# Mutating a helical minibinder against a YadA-domain protein

The target is a YadA C-terminal domain-containing protein from Burkholderiales, and the sequence used here may be just one domain of it.

Target sequence: MGAGSVANQDNTVSVGAPGSERRITNVAAGVNATDAVNVSQLNQVSSQIGDVQRLAYSGVAMAGALAGLPQVEAGKTFALGAGIGSYAGYTALAIGASAHVNRDTIIKFGVSTTTGSHTLINAGVGYSW

The site lies across several β-strands, where hydrophobic side chains mingle with glycines and alanines beside a stretch rich in serine and threonine. A 79-residue minibinder lays two helices against this surface.

Starting design: DDDEGDSAEDRERRREIAKVARELLRITKRNLKKHQKELKKIGDKDPKRAAELKAEIALDKAAIAIDEIFLAILAALDQ

Co-folded model of the target and the binder:
Amino acid sequence: MGAGSVANQDNTVSVGAPGSERRITNVAAGVNATDAVNVSQLNQVSSQIGDVQRLAYSGVAMAGALAGLPQVEAGKTFALGAGIGSYAGYTALAIGASAHVNRDTIIKFGVSTTTGSHTLINAGVGYSW
Amino acid sequence: DDDEGDSAEDRERRREIAKVARELLRITKRNLKKHQKELKKIGDKDPKRAAELKAEIALDKAAIAIDEIFLAILAALDQ
């Protein structure tokens, strides 16, 4: 195939030799299972991995910020709070409210956002006796 | 004449909480604008991504509304 190529395997195409490797240029994006892929396709997968990581770590930071919010104390009716969470370089802020709807029942509500461009809202109800 | 909910320390705590709420509001509004621009850019070319963006925009708007109510409550407590 190219000058100086080493083809020592049956049913293969060699485009170079050890230490004398060649690039294949002008390769279209692969479509079928046995097509070659090009560097643009590999870079797209690498970018998607980065996006998934950012999403996951931002979610952990937001959940952490919400988990830090204090809840209304016994004997009080209503509480407002704010919190912060950080994970793997991502920081999230949270605010929330909680209330006794009666002596035994609490409702909670919160919202968090991160510089990673995501928003998380949570809510809960608790009963204790 | 101050009760436990209106001491100088309580007013400072409310100011600190409001600072976090205002920063959260600023970030969420920026994220909303970013998501709206991305949705406009892709239009109907990527229906799955458009649906994700619409859901994120709805969450951003809900968070902004909650944050604004939260700040209004804090402001009312200072009167």

Structures and outcomes alike come from computer prediction, so each verdict reflects a modelled interface score and no laboratory measurement. Each candidate is compared with the baseline, the best design so far. All mutations are in the binder, and target residues are always identified as such.

## Asparagine in place of Glu56, phenylalanine in place of Leu74

Both positions are on helix 2. Glu56 grazes target Ser117 and His118, while Leu74 rests against target Leu80.

The candidate ranks worse, and the starting design remains the baseline. No reliable pose emerges, so contacts cannot show whether the lost charge or the bulkier ring is responsible.

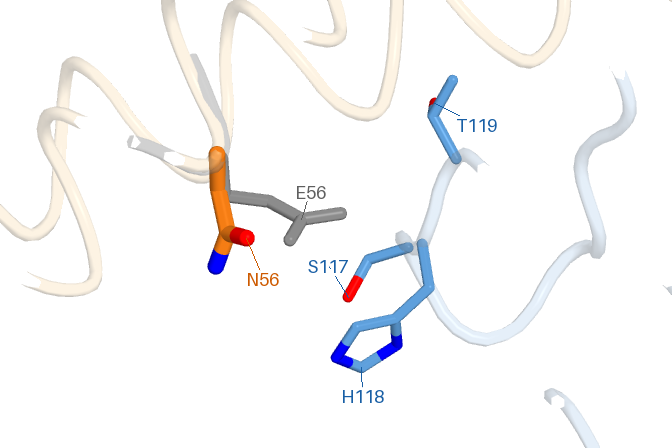
Asparagine (orange) in place of Glu56 (gray), with target Ser117, His118 and Thr119 in blue. Throughout, dashed lines are the polar contacts of just the one model drawn; the text counts only contacts that most of the models share.

## Alanine in place of Leu24, phenylalanine in place of Leu59

Leu24, on helix 1, nestles among target Leu93, Ala94, Ile95 and Thr113. Leu59, on helix 2, meets target Thr119 and Ile121.

The modelled interface deteriorates sharply, and the pair is dropped. The binder's placement becomes uncertain. Alanine probably leaves a gap where leucine covered the strands, though the ring at 59 may contribute.

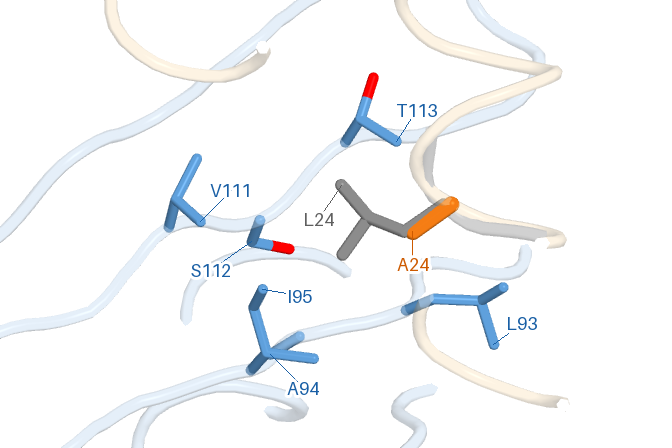
Alanine in place of Leu24, overlaid on the baseline pose near target Leu93, Ile95 and Thr113.

## Arginine in place of Leu24, leucine in place of Arg30

Leu24 covers the patch around target Leu93 and Ile95. Farther along helix 1, Arg30 only brushes target Thr115.

This is a far poorer predicted binder and is set aside. There is no dependable pose, but burying arginine's charge against hydrophobic side chains is a plausible cost.

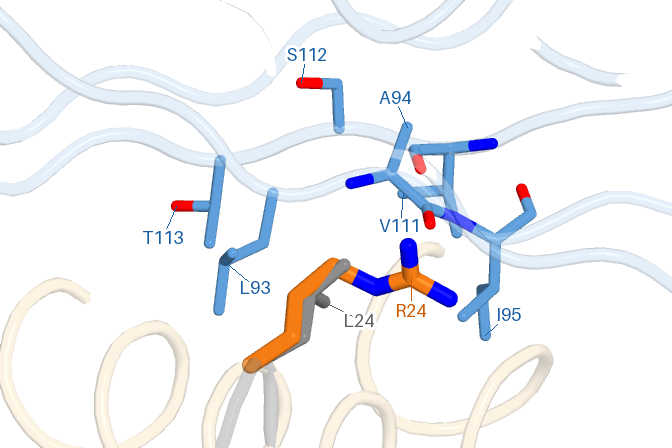
Arginine in place of Leu24, overlaid on the baseline pose near target Leu93, Ile95 and Val111.

## Glutamate in place of Ala21, methionine in place of Leu59, isoleucine in place of Asp67

Ala21 on helix 1 just reaches target Ile95, which Asp67 contacts from helix 2. Leu59 lies against target Thr119 and Ile121.

By the score, the candidate is greatly inferior, so the baseline stands. The complex is not predicted with confidence. Glutamate may bring a charge too near target Ile95, although the three effects cannot be separated.

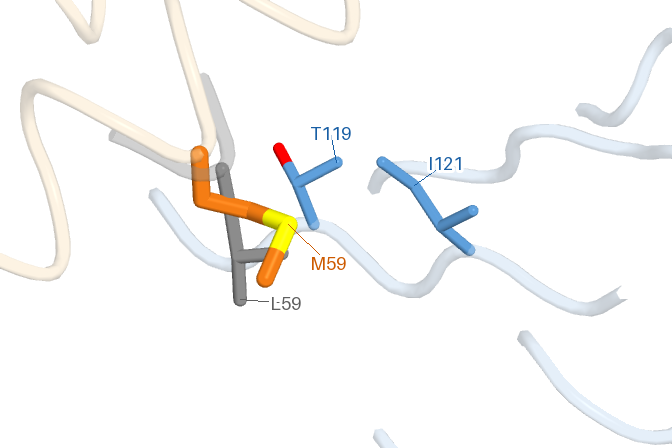
Methionine in place of Leu59, with target Thr119 and Ile121.

## Methionine in place of Leu24, leucine in place of Phe70, arginine in place of Ile73

Leu24 spans target Leu93, Ala94, Ile95 and Thr113. On helix 2, Phe70 bridges target Leu80 and Ile95, and Ile73 skims that same leucine.

The combination ranks worse and is not kept. Met24 adds target Val111 and Ser112, Leu70 keeps the ring's partners, and Arg73 finds no steady contact. Elsewhere, Ile17 gains target Leu80 as Leu74 loses it, Asp67 leaves target Ile95, and the hydrogen bond to target Thr113 passes from Asn31 to Thr28. The helices may have settled into a less snug fit, despite methionine's wider reach.

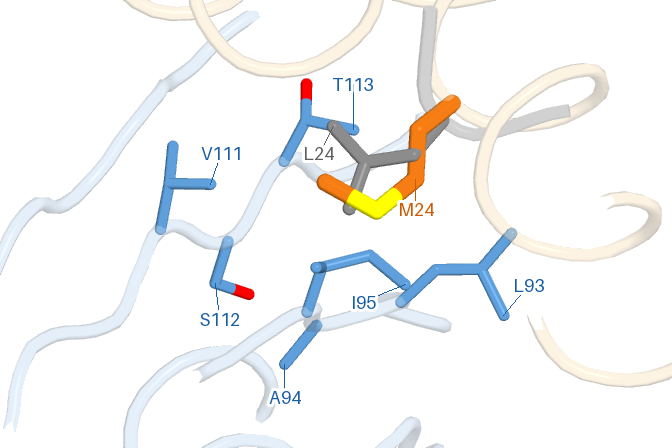
Methionine in place of Leu24, with target Leu93 to Ile95 and Val111 to Thr113.

## Leucine in place of His35, serine in place of Glu56, tryptophan in place of Phe70

His35, on helix 1, hydrogen-bonds to the backbone of target Ser117. Glu56 lightly touches target Ser117 and His118, and Phe70 sits on target Leu80 and Ile95.

Together these mutations are predicted to be very harmful, and none is retained. No trustworthy pose results. Leucine's side chain cannot make histidine's hydrogen bond, and tryptophan may be too broad for position 70.

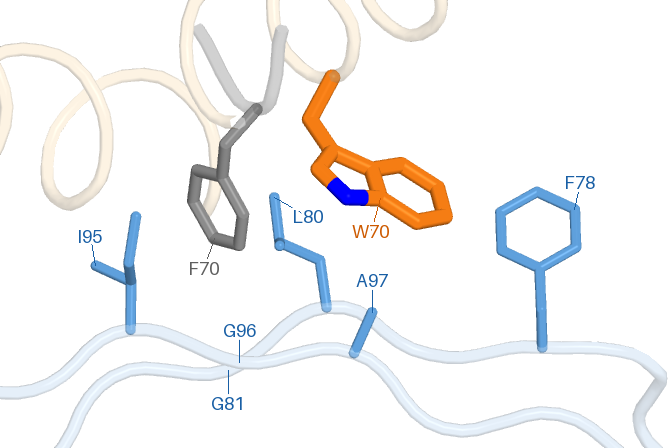
Tryptophan in place of Phe70, with target Phe78, Leu80, Gly81 and Ile95.

## Phenylalanine in place of Ile66

Ile66 projects from helix 2 onto target Phe109.

The modelled interface improves, and this candidate becomes the baseline. Phe66 keeps target Phe109 and adds target Ile95, Gly96, Ala97 and Val111, while Ala21 closes onto target Ile95. Glycine and alanine leave a low spot on a sheet, which the flat ring probably fills. As the only mutation, it earns the credit.

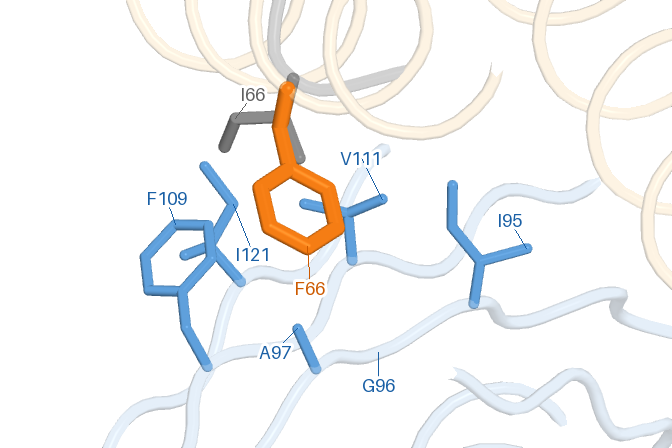
Phenylalanine in place of Ile66, with target Ile95, Gly96, Ala97, Phe109 and Val111.

## Leucine in place of Glu56, serine in place of Phe70

In the new baseline, Glu56 skirts target Ser117 to Thr119, and Phe70 covers target Leu80, Ile95 and Gly96.

The candidate ranks far worse and is discarded. Its binding geometry is unresolved, but small, polar serine would likely uncover the hydrophobic surface beneath the ring. Leu56 may share the blame.

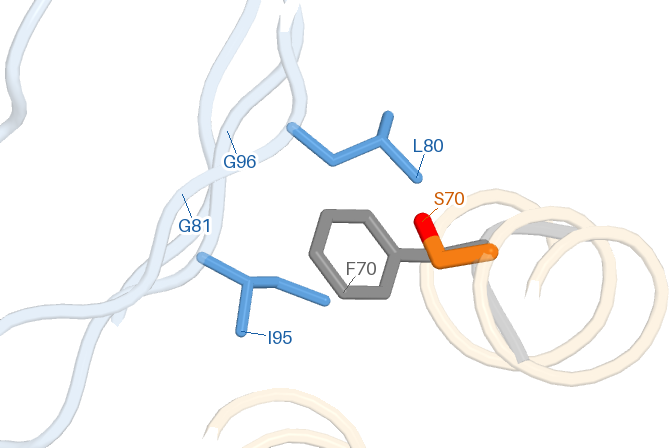
Serine in place of Phe70, overlaid on the baseline pose near target Leu80, Ile95 and Gly96.

## Arginine in place of Val20

Val20, on helix 1, tucks against target Ala82 and Leu93.

This mutation alone makes a much poorer predicted binder, so valine stays. The model finds no convincing placement, which suggests that this compact, nonpolar spot cannot accommodate a long, charged side chain.

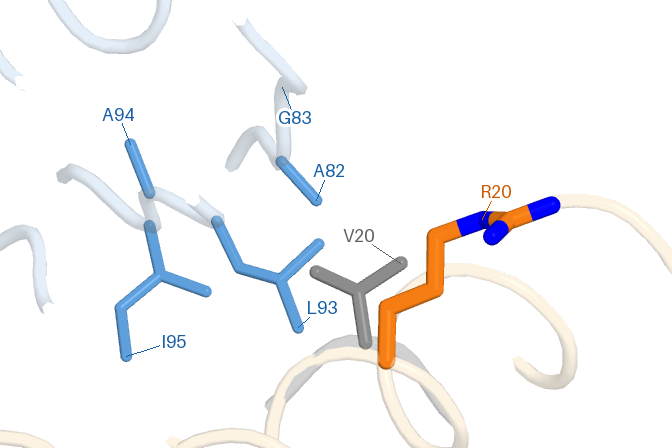
Arginine in place of Val20, overlaid on the baseline pose near target Ala82, Gly83 and Leu93.

## Arginine in place of Ala21, tryptophan in place of Phe66, tyrosine in place of Phe70

All three residues touch target Ile95. Phe66 also covers target Gly96, Ala97, Phe109 and Val111, and Phe70 meets target Leu80 and Gly96.

The modelled interface deteriorates severely, leaving the baseline unchanged. The pose is uncertain. Enlarging three side chains around one target residue may crowd it, and arginine adds a charge, but no mutation can be judged individually.

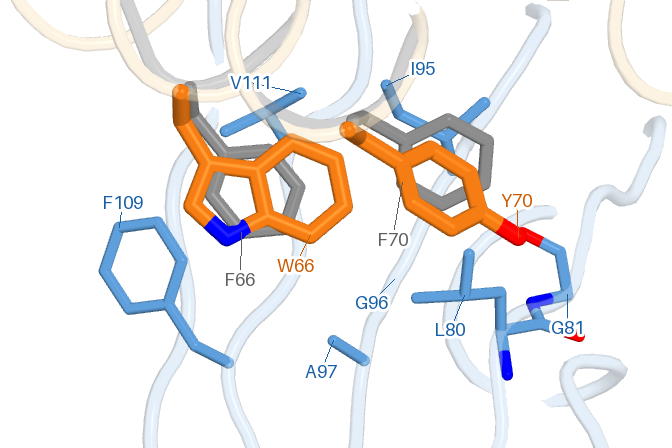
Tryptophan in place of Phe66 and tyrosine in place of Phe70, overlaid on the baseline pose near target Leu80, Ile95 and Phe109.

## Threonine in place of His35, methionine in place of Leu59, threonine in place of Phe70

His35 bonds to the backbone of target Ser117, Leu59 leans on target Thr119 and Ile121, and Phe70 lies over target Leu80, Ile95 and Gly96.

The result is far inferior by the score and is not carried forward. No reliable complex is available to inspect. Threonine may be too short to replace either histidine's bond or phenylalanine's coverage.

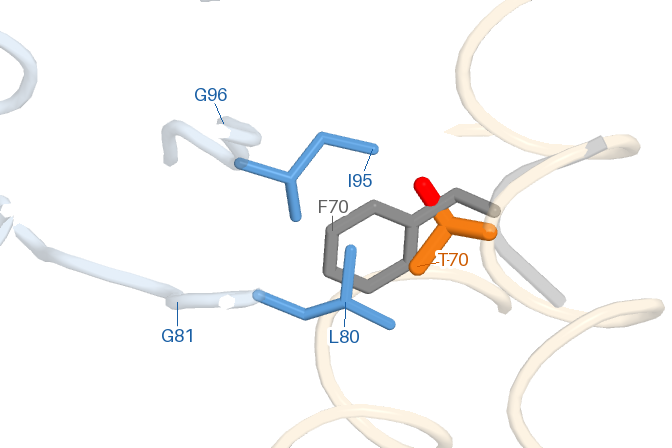
Threonine in place of Phe70, overlaid on the baseline pose near target Leu80, Gly81 and Ile95.

## Lysine in place of Arg30, lysine in place of Ala63

Arg30 makes glancing contact with target Thr115. Ala63, on helix 2, sits directly against target Val111.

This pair ranks much worse and is rejected. The model cannot settle on a pose. Since the mutation at 30 preserves charge at the margin, the likelier cause is lysine occupying a space suited to a methyl group at 63.

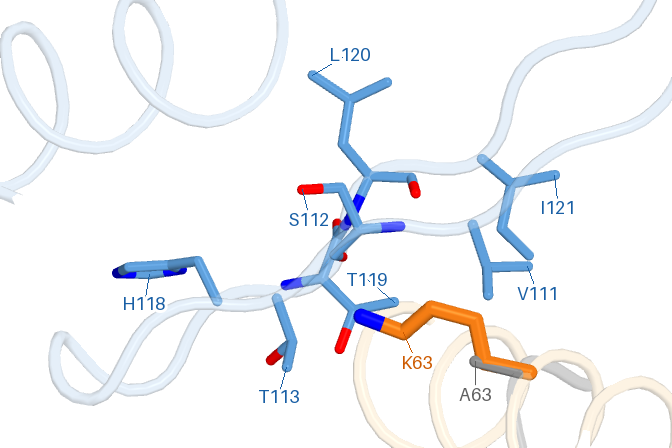
Lysine in place of Ala63, overlaid on the baseline pose near target Val111, Thr119 and Ile121.

## Asparagine in place of Ile27, tyrosine in place of Leu59

Ile27, on helix 1, contacts target Thr113 and Thr115, while Leu59 contacts target Thr119 and Ile121.

The mutations are predicted to be strongly harmful, and the baseline holds. With no credible pose, the cause is open. Asparagine may pack poorly against the threonine methyl groups, or tyrosine's rigid ring may fit badly at 59.

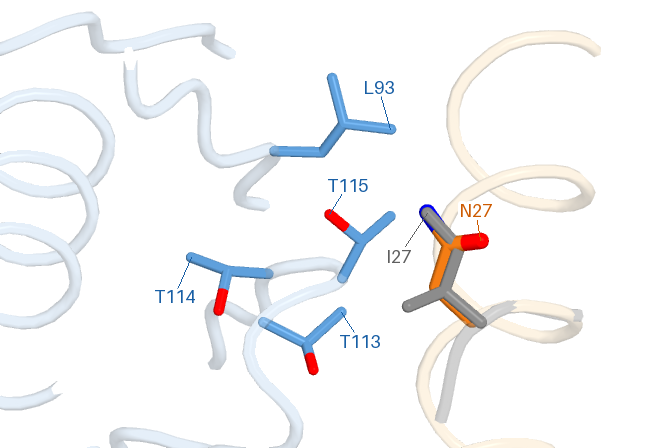
Asparagine in place of Ile27, overlaid on the baseline pose near target Thr113, Thr114 and Thr115.

## Phenylalanine in place of Leu24, arginine in place of Leu59, isoleucine in place of Ala62

Leu24 rests on target Leu93, Ala94, Ile95 and Thr113. Leu59 meets target Thr119 and Ile121, and its helix 2 neighbor Ala62 scarcely reaches the latter.

The candidate is a better predicted binder, and all three mutations join the baseline. Phe24 trades target Ala94 for target Val111 and Ser112. Arg59 preserves leucine's contacts and hydrogen-bonds to the backbone of target Thr119. Ile62 now presses on target Ile121, while Ala21 eases away from target Ile95.

Arginine may suit this border between nonpolar and polar surface because its stem packs while its tip bonds. Credit cannot be divided, however, and Met24 reached the same additional residues as Phe24 in a candidate that ranked worse.

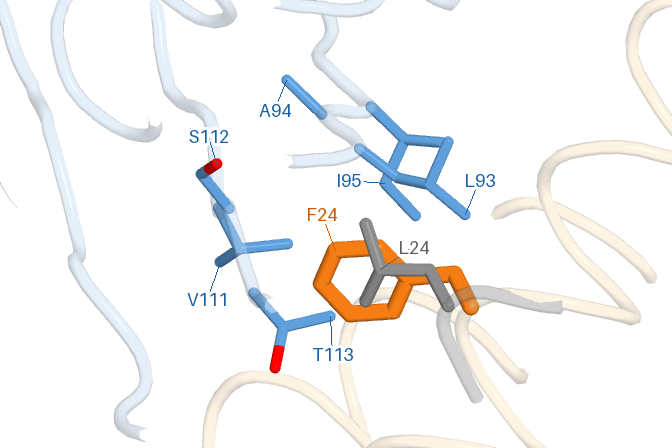
Phenylalanine in place of Leu24, with target Leu93, Ile95, Val111, Ser112 and Thr113.

## Glycine in place of Ala21, tyrosine in place of Phe70

Ala21 now only grazes target Ile95, while Phe70 lies against target Leu80 and Ile95.

By the score this pair is superior, and both mutations are carried forward. Tyr70 keeps the ring's contacts and adds a hydrogen bond to the backbone of target Gly81. Gly21 remains marginal, and Ile17 gains target Leu80.

The new bond is a plausible contributor, though glycine may also let helix 1 settle differently. Tyr70 appeared earlier with Arg21 and Trp66, so that poor outcome probably reflects those companions or the surrounding design.

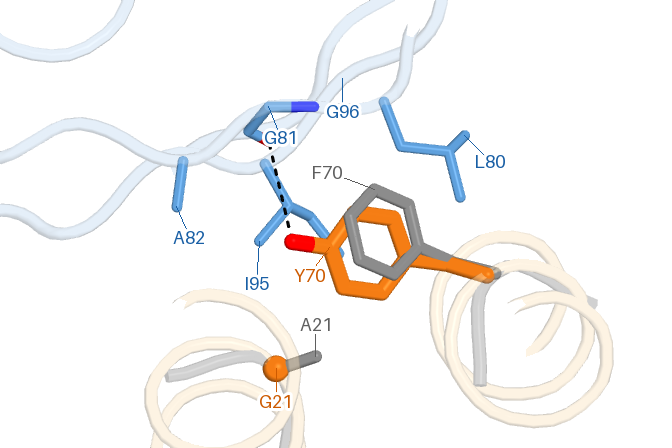
Tyrosine in place of Phe70 and glycine in place of Ala21, with target Leu80, Gly81 and Ile95.

## Threonine in place of Ile27, glutamate in place of Ile62

Ile27 sits against target Thr113, and Ile62 against target Ile121.

The candidate ranks worse, so both isoleucines stay. The new residues keep the same partners, so contacts alone do not explain the result. Polar side chains may simply be costlier to bury here.

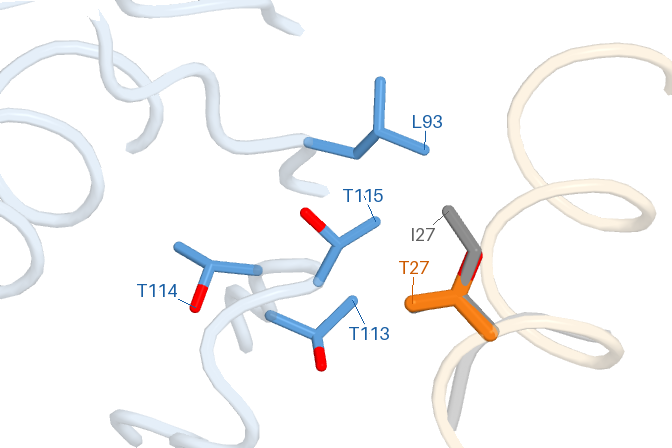
Threonine in place of Ile27, with target Leu93 and Thr113 to Thr115.

## The resulting design

The best design has glycine in place of Ala21, phenylalanine in place of Leu24, arginine in place of Leu59, isoleucine in place of Ala62, phenylalanine in place of Ile66 and tyrosine in place of Phe70. It ranks far better than the start, and its interface is predicted with confidence.

Final sequence: DDDEGDSAEDRERRREIAKVGREFLRITKRNLKKHQKELKKIGDKDPKRAAELKAEIARDKIAIAFDEIYLAILAALDQ

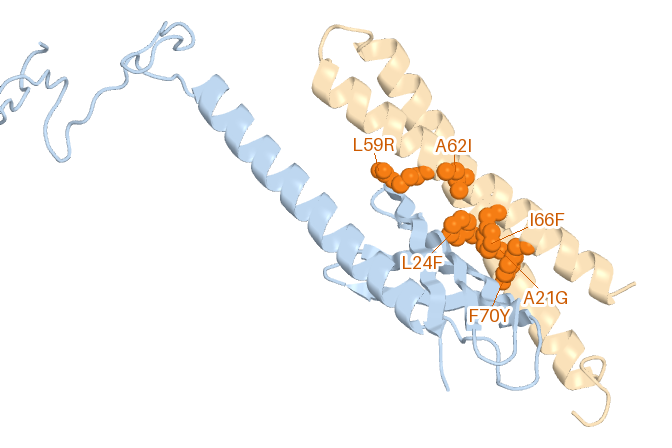
The final complex, with the target in pale blue, the binder in pale orange and side chains that differ from the start as orange spheres.

## What this target wants from a binder

The predictions favor aromatic rings around target Ile95: phenylalanine at binder positions 24 and 66, and tyrosine at 70, where it also bonds to the target backbone. Only Phe66 shows its benefit in isolation. Aliphatic side chains surround these rings, with Ile17, Ile73 and Leu74 on target Leu80, Val20 on target Ala82 and Leu93, Ile27 on target Thr113, and Ile62 on target Ile121. Positions 21 and 63 appear best kept small.

At the polar end, the favored design supplies hydrogen bonds: Asn31 to target Thr113, His35 to target Ser117, and Glu56, Arg59 and Asp60 to target Thr119. Charged residues are accommodated there.

The predictions argue most directly against arginine at 20. From combined mutations, and so less certainly, they also discourage charges at 21, 24, 62 and 63, alanine at 24, polar residues at 27, aromatic rings at 59, tryptophan at 66 or 70, and removing the ring at 70.